# Designing a Minibinder for the Helical Face of a Plasmid Stabilization Protein

The most distinctive residue on this surface is an arginine. It sits among small alanines on a helical face of the target, a plasmid stabilization protein from Pseudomonadota, and offers a positive charge in the middle of a mostly greasy patch. A binder has to satisfy that charge while fitting closely against its surroundings.

The structures here, and every call on whether a change helped or hurt binding, are computed predictions that no experiment has checked.

Target: MRLVQWSNDALDDLEKQIVHIAMDNATAARQVAKRIRETGDALKEFATGRPGRVSGTYEKSVNRLPYIIVYALNDGDTVLTILRVVHTARNWPEDDWPER

Starting binder, 83 residues: MDIKEIIEELLELPDDFEFFILAFVLVELVARKRKKSGEDDESDEKVEKLEEIVREARRSDSGDFRPDRPAFIELARELLEKD

A model of the two together, with the target as the first chain:
């Protein structure tokens, strides 16, 4: 339904994170990149992030990884632009919910 | 991290995004190795061509991250085989 675009800033962020990981473990780096890509792509159907710290932006946590995707929507919600990929240095509260 | 092993993995990746990611990693590793060795201008030109292929994949109008795989792999092999 909506188009997902990755901004140059977001791609730069992603590349920086990936190089850092890849110095020690190329397999882990590829898996992290894939998970971030999948989280961003899923927003094309369900933009489930919360309002971001910057007005007009939204933030979506990458499940079980210390990354947040920051994005914005155009008028009409036809284009979603991923603006940043941010590494969090924090342990998250437990979110282990029973499956239903 | 062995650069030769990354090239071998690139040959087997069907997904363009995964190829793009590993290609980017390869370019960064090669660039760092060249800074340590102080290599000549010809090697700099090849690294710049590799960087351009990755940059073009990022700028795809469709957002498909579609690199020129044959050009990338051949050029990367030339850099490693001469060194």
């Amino acid at each position: 339904m909506r188009l997902v675009q990755w901004s140059n800033d977001a791609l730069d962020d992603l590349e920086k994170q990936i190089v850092h990981i890849a110095m020690d473990n190329a397999t882990a780096a590829r898996q992290v990149a894939k998970r971030i890509r999948e989280t961003g792509d899923a927003l094309k159907e369900f933009a489930t992030g919360r309002p971001g710290r910057v007005s007009g932006t939204y933030e979506k946590s990458v499940n079980r990884l210390p990354y947040i995707i920051v994005y914005a929507l155009n008028d009409g919600d036809t284009v979603l632009t991923i603006l940043r990929v941010v590494h969090t240095a924090r342990n998250w509260p437990e979110d282990d919910w029973p499956e239903r | 991290m062995d650069i030769k092993e990354i090239i071998e993995e690139l040959l087997e990746l069907p997904d363009d995004f995964e190829f793009f990611i590993l290609a980017f990693v390869l370019v960064e590793l090669v660039a760092r190795k060249r800074k340590k060795s102080g290599e000549d201008d010809e090697s700099d030109e090849k690294v710049e061509k590799l960087e351009e292929i990755v940059r073009e994949a990022r700028r795809s109008d469709s957002g498909d991250f579609r690199p020129d795989r044959p050009a990338f792999i051949e050029l990367a092999r030339e850099l490693l085989e001469k060194d």

The arginine is the target's Arg30. In the starting model, two acids on the binder, Glu9 and Glu18, form salt bridges with it. The binder's second helix supplies most of the greasy contact: Phe17, Ile21, Phe24, Val25 and Leu29 lie along the target's helices. At the other end, the binder's Arg58 reaches the target's Asn8, Asp12 and Glu15, with Phe65 nearby against Leu11 and Arg37.

Each variant below was built on the best design so far, called the template.

## Helix 2 along Val19, Ala22 and Met23

The first variant paired D15N with E28R. Asp15, in a loop, had no steady contact with the target, while Glu28 on helix 2 lay against the target's Val19. Scored D15N and E28R together. Verdict: a large predicted loss. The model found no dependable placement for this binder, so the new contacts are unknown. One possible factor is the reversal of charge at position 28, but the pair was not separated. The template stayed as it was.

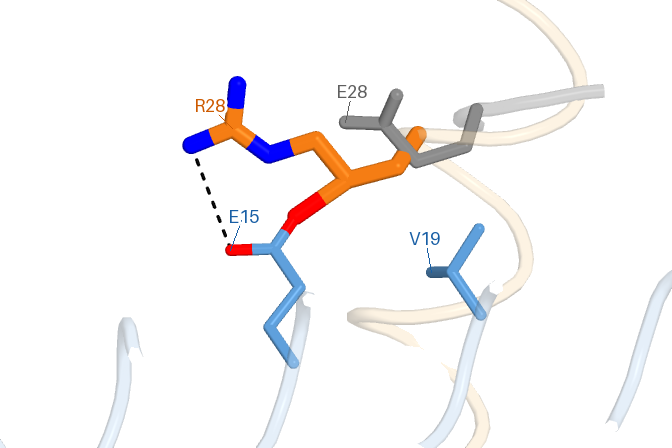
E28R near the target's Glu15 and Val19, with the old side chain in gray, the new one in orange and the target's residues in blue. These views use one predicted model apiece and draw its polar contacts as dashes; the text counts only contacts that most of the models share.

The next variant combined E9A, L29F and F65M. Glu9 held a salt bridge with the target's Arg30, Leu29 touched Met23, and Phe65 sat against Leu11 and Arg37. Against the template, E9A, L29F and F65M together likely lose on binding, by a wide margin. No reliable arrangement emerged. Alanine cannot replace the charge of Glu9, which may have contributed, though any of the three could be to blame. The template was kept.

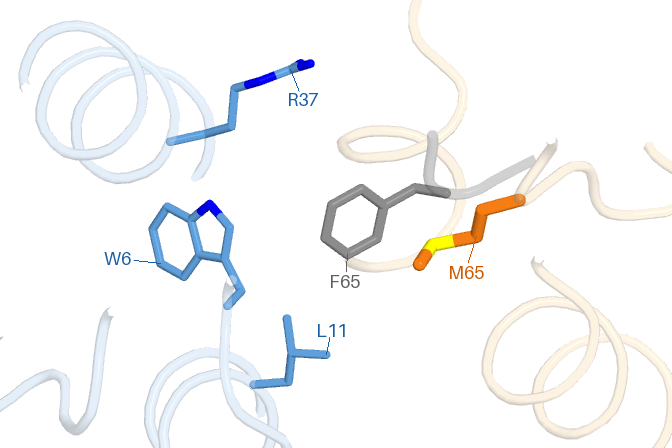
F65M near the target's Trp6, Leu11 and Arg37.

Then came F17Y with R32E. Phe17 filled a space between the target's Leu14, Ala33 and Arg37, and Arg32 lay against Met23. Introduce F17Y and R32E and what you get is a steep predicted decline in binding. With no trustworthy pose, the contacts cannot explain it. Tyrosine does bring a polar hydroxyl to a largely greasy spot, which may be unwelcome. The template did not change.

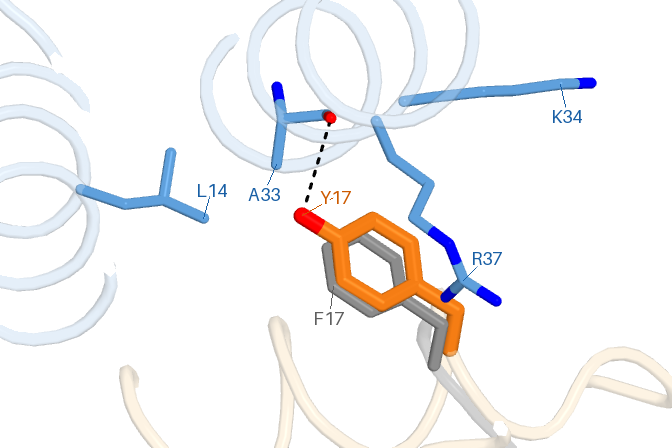
F17Y near the target's Leu14, Ala33, Lys34 and Arg37.

I21V and V25Q followed, both on helix 2. Ile21 touched the target's Ala33, and Val25 touched Ala22. The modeled complex suggests that I21V plus V25Q, versus the template, greatly loosens binding to the target. Neither new side chain could be placed with any certainty. Glutamine puts a polar group where a greasy one had been, a plausible cost, but the smaller valine at 21 may matter too. The template carried on unaltered.

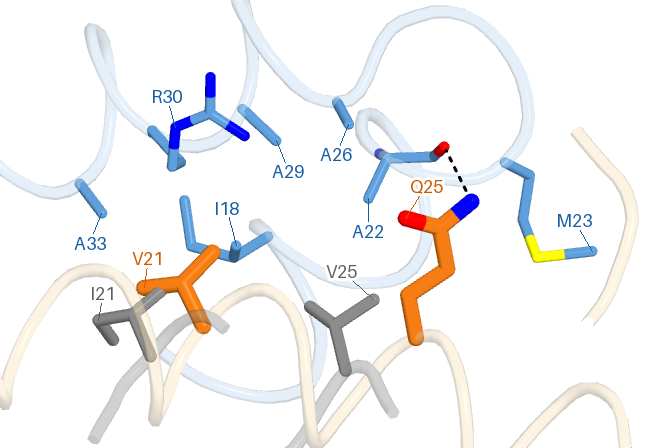
I21V and V25Q near the target's Ile18, Ala22, Met23, Ala26, Ala29, Arg30 and Ala33.

The fifth variant joined E9K to V25Y. As before, Glu9 paired with the target's Arg30 and Val25 rested on Ala22. In simulations of the complex with the target, the E9K and V25Y variant is predicted to bind much less favorably than the template. Its position on the target was left unresolved. Lysine at 9 would set positive against positive near Arg30, a likely penalty, while the bulk of tyrosine at 25 is a second suspect. The template remained in place.

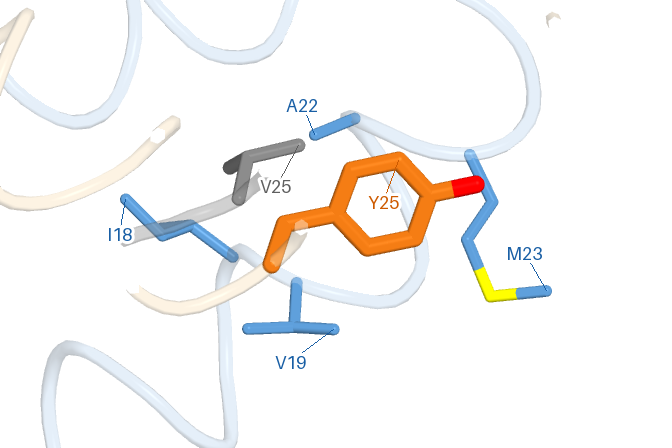
V25Y near the target's Ile18, Val19, Ala22 and Met23.

## The charged edge at Arg30 and Arg37

This variant carried D2P, D15N and E18D. Asp2 and Asp15 had no steady target contact, while Glu18 formed a salt bridge with the target's Arg30. After D2P, D15N and E18D, the binder likely binds much tighter, and this triple mutant became the new template.

The whole binder shifted in the model. Asp18 now paired with the target's Arg37 instead of Arg30 and also touched Lys34. Asn15 made a hydrogen bond to Arg37, and Pro2 met Met23. Glu9 stayed close to Arg30 and gained a hydrogen bond to Thr27. Phe17 moved into a pocket formed by Trp6, Leu11, Leu14 and Arg37, and Val25 left Ala22 for Glu15, Ile18 and Val19. A better spread of acids over the two arginines may explain the gain, but the three mutations came together and none can claim it alone.

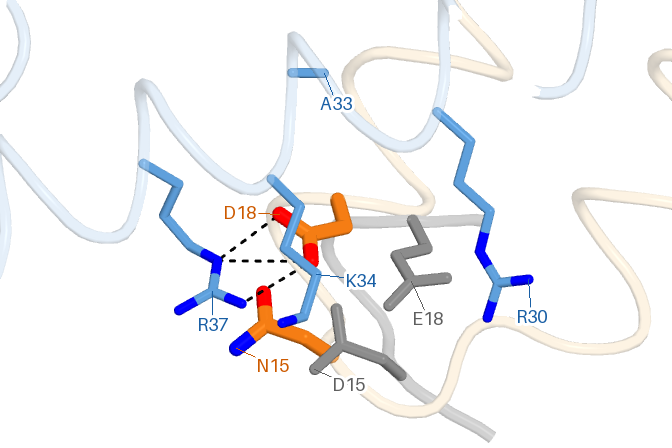
E18D and D15N near the target's Arg30, Ala33, Lys34 and Arg37.

## Helix 2 and the Arg58 anchor

On this new template, one variant tried E12D, V25W and E28I. Glu12 had no steady contact, Val25 touched the target's Glu15, Ile18 and Val19, and Glu28 lay over Val19 with its negative charge close to that of Glu15. Scored E12D, V25W and E28I. Verdict: a large predicted loss. No settled pose came out. Removing the charge clash at 28 did not rescue the set, and tryptophan may simply be too large for position 25. The template was retained.

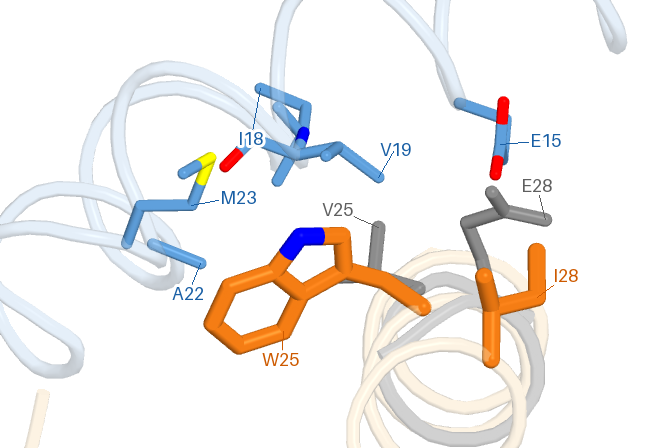
V25W and E28I, laid onto the earlier design's pose, near the target's Glu15, Ile18, Val19, Ala22 and Met23.

Another variant made four changes: E5D, P14L, F17P and R58H. Glu5 only grazed the target's Ala26, and Pro14 had no steady contact. Phe17 filled the pocket around Trp6, while Arg58 hydrogen-bonded to Asn8, including its backbone, and formed a salt bridge with Asp12. Against the template, E5D, P14L, F17P and R58H likely lose on binding, and heavily. The model could not say how this binder would sit. Proline lacks the aromatic ring of Phe17 and tends to disrupt helices, so it is a reasonable suspect, as is the loss of Arg58. The template was unchanged.

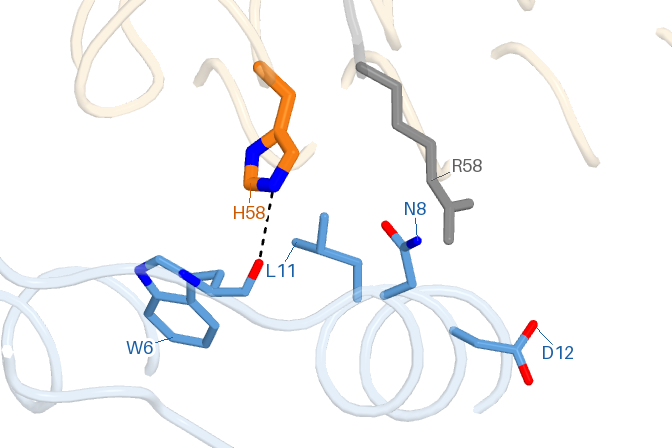
R58H near the target's Trp6, Asn8, Leu11 and Asp12.

L29Y and R58N came next. Leu29 made only light contact with the target's Val19, Ala22 and Met23, and Arg58 held Asn8 and Asp12 as described. Introduce L29Y and R58N and what you get is a large predicted decline in binding. Again the placement was uncertain. Asparagine is shorter than arginine and has no charge to offer Asp12, which may account for part of the drop. The template held.

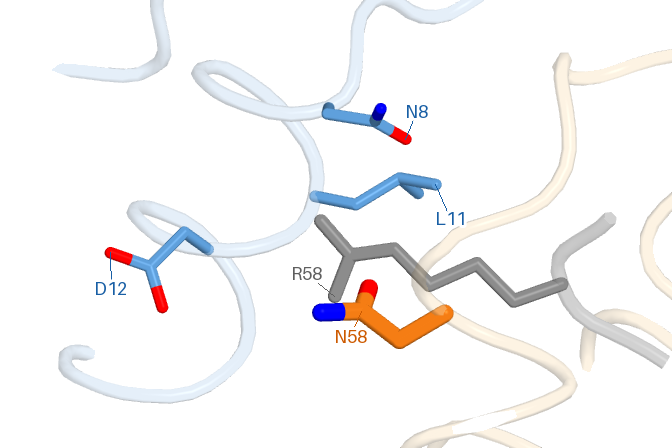
R58N near the target's Asn8, Leu11 and Asp12.

F17Q was then paired with V25I. Phe17 sat in the Trp6 pocket, and Val25 lay against the target's Glu15, Ile18 and Val19. The modeled complex suggests that F17Q with V25I, versus the template, loosens binding to the target considerably. The complex did not resolve into one clear arrangement. Swapping an aromatic ring for a polar amide is the more obvious problem, though the added bulk of isoleucine cannot be cleared. The template stood.

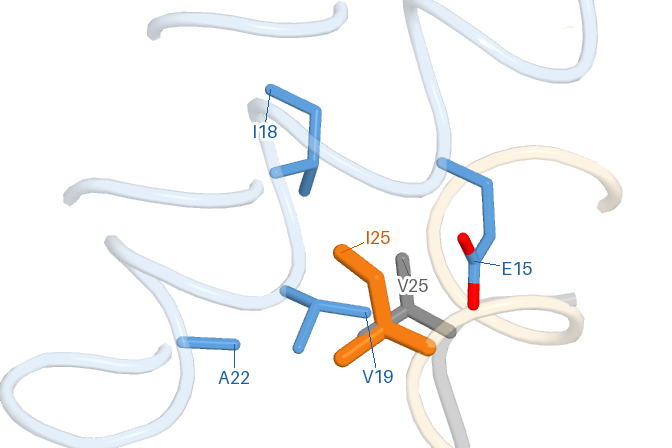
V25I, laid onto the earlier design's pose, near the target's Glu15, Ile18, Val19 and Ala22.

E5D and V25A were tested together. Glu5 grazed the target's Ala26, and Val25 touched Glu15, Ile18 and Val19. In simulations of the complex with the target, the E5D and V25A variant is predicted to bind more favorably than the template, a plain gain, and it became the new template. Asp5 still only grazed Ala26. Ala25 kept Ile18 and Val19 but let go of Glu15, while Ile6 reached Ala22 and Leu29 settled on Met23. Pro2 lost its contact with Met23. A smaller residue at 25 may let the helices sit closer, though the pair was not split.

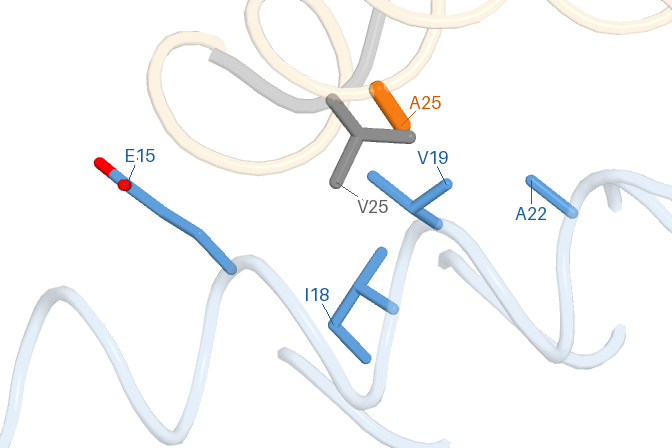
V25A near the target's Glu15, Ile18, Val19 and Ala22.

The following variant had D5H, L13W, I21W and A25T. Asp5 grazed Ala26, Leu13 lay on Arg30, Ile21 touched Leu14 and Ile18, and Ala25 touched Ile18 and Val19. After D5H, L13W, I21W and A25T, the binder likely binds far more loosely. No pose could be relied on. Two added tryptophans bring a lot of bulk, a likely source of trouble, but the four changes cannot be told apart. The template was not replaced.

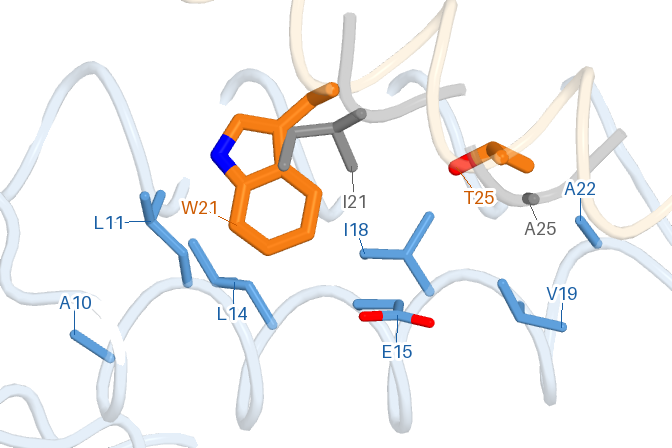
I21W and A25T near the target's Ala10, Leu11, Leu14, Glu15, Ile18, Val19 and Ala22.

## Around Arg30 and Met23

E12K, L13I, L29I and D44E formed the next set. Glu12 and Asp44 had no steady contact, Leu13 lay on the target's Arg30, and Leu29 touched Ala22 and Met23. Scored E12K, L13I, L29I and D44E. Verdict: a plain predicted gain, and the set became the new template. Ile13 and Ile29 kept the contacts of the leucines they replaced, and Glu44 stayed clear of the target. Lys12 now touched Arg30 despite their like charges, which would not be expected to help. The contacts do not explain the improvement.

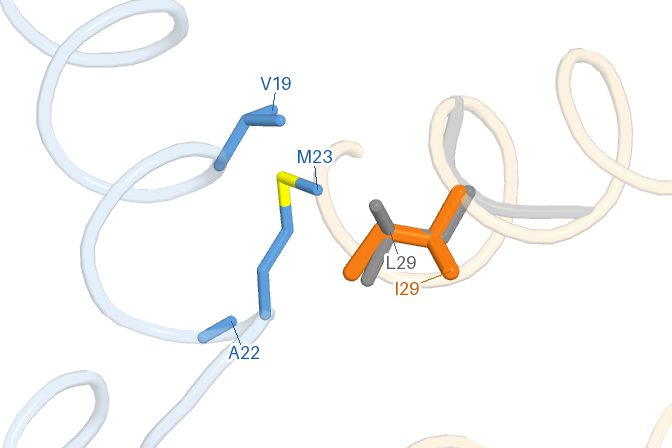
L29I near the target's Val19, Ala22 and Met23.

## The Trp6 pocket and the Arg37 edge

I13V, F17Y and R58Q were introduced together. Ile13 touched Arg30, Phe17 occupied the Trp6 pocket, and Arg58 bridged to both Asp12 and Glu15 while hydrogen-bonding to Asn8. Against the template, I13V, F17Y and R58Q likely lose on binding, by a large amount. This time the contacts could be read. Val13 kept Arg30, Tyr17 lost Leu14, and Gln58 made only slight contact with Asn8 and Leu11. The missing salt bridges at 58 are a likely reason, since glutamine is neutral, but Tyr17 may share the blame. The template survived.

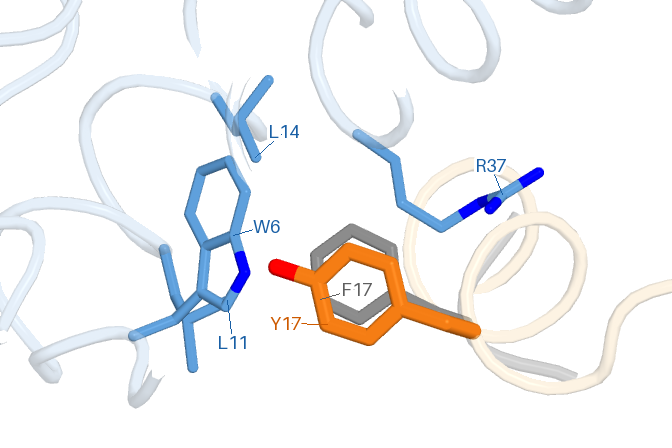
F17Y near the target's Trp6, Leu11, Leu14 and Arg37.

Next were L11E, N15I, R55E and K82L. Only Asn15 touched the target, with a hydrogen bond to Arg37. Introduce L11E, N15I, R55E and K82L and what you get is no predicted shift in binding. Ile15 still lay against Arg37 but lost the hydrogen bond, and the other three new residues stayed clear of the target. That bond may therefore add little, unless another change made up for it. The template was left alone.

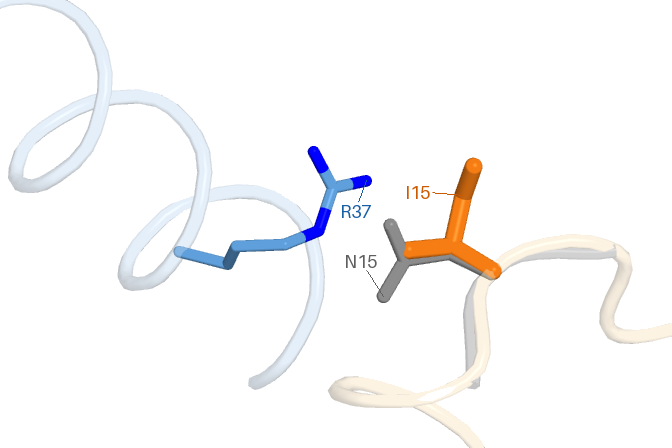
N15I near the target's Arg37.

F24A and L26F were tried as a pair. Phe24 touched the target's Glu15 and Val19, and Leu26 had no steady contact. The modeled complex suggests that F24A with L26F, versus the template, does not change binding to the target. Ala24 kept Glu15 and lost Val19, while Phe26 stayed out of contact. The contact with Val19 may be worth little here, though L26F could be masking a cost. The template continued.

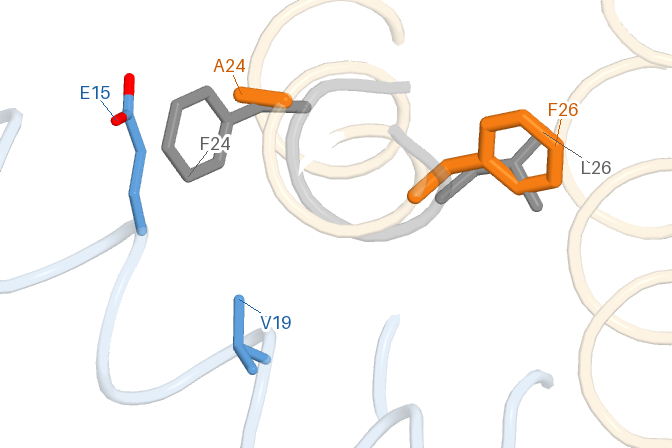
F24A and L26F near the target's Glu15 and Val19.

Last came I3L and E39G, at two positions with no steady target contact. In simulations of the complex with the target, the I3L and E39G variant is predicted to bind as favorably as the template. Neither new residue touched the target, which fits the flat result. The template was kept and is the overall best, predicted to bind far better than the starting binder.

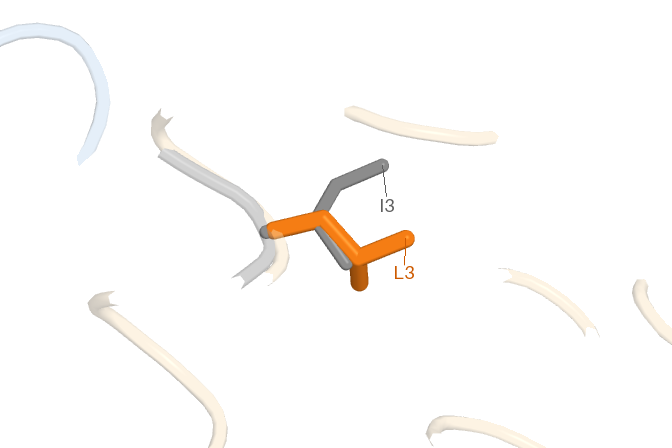
I3L, with no target residue close enough to be drawn.

Final binder: MPIKDIIEELLKIPNDFDFFILAFALVEIVARKRKKSGEDDESEEKVEKLEEIVREARRSDSGDFRPDRPAFIELARELLEKD

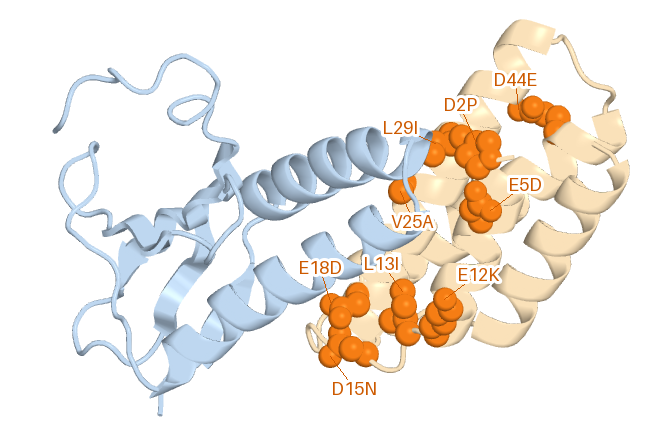
The whole final complex, with the target in pale blue, the binder in pale orange and the side chains that differ from the start as orange spheres.

## What this target wants from a binder

The predictions favor acids that answer the target's two arginines. In the final model, Glu9 serves Arg30 and Asp18 serves Arg37. Both variants that removed the acid at 9 fell sharply, though each carried other changes. Asn15 also touches Arg37, but its hydrogen bond looks dispensable.

At the other end, the predictions favor a long, positively charged side chain at 58, facing the target's Asn8, Asp12 and Glu15. Histidine, asparagine and glutamine all came with large losses, never alone.

Between these ends, the surface favors greasy side chains of the right size. Phenylalanine at 17 suits the pocket of Trp6, Leu11 and Leu14, and tyrosine, glutamine and proline there all accompanied losses. Isoleucine at 21 fits beside Leu14 and Ile18, while valine and tryptophan appeared only in losing sets. Position 25 seems to prefer alanine, as every other replacement tried coincided with a decline. At 29, leucine and isoleucine both work against Ala22 and Met23, whereas the aromatic replacements came in weaker variants.

What to avoid, then, is bulk at 25, polar groups in the Trp6 pocket, and the loss of charge at 9 or 58. Position 24 looks more forgiving, and positions away from the target, such as 3 and 39, appear free to vary. Since most mutations were tested in groups, these are leanings, best checked one change at a time.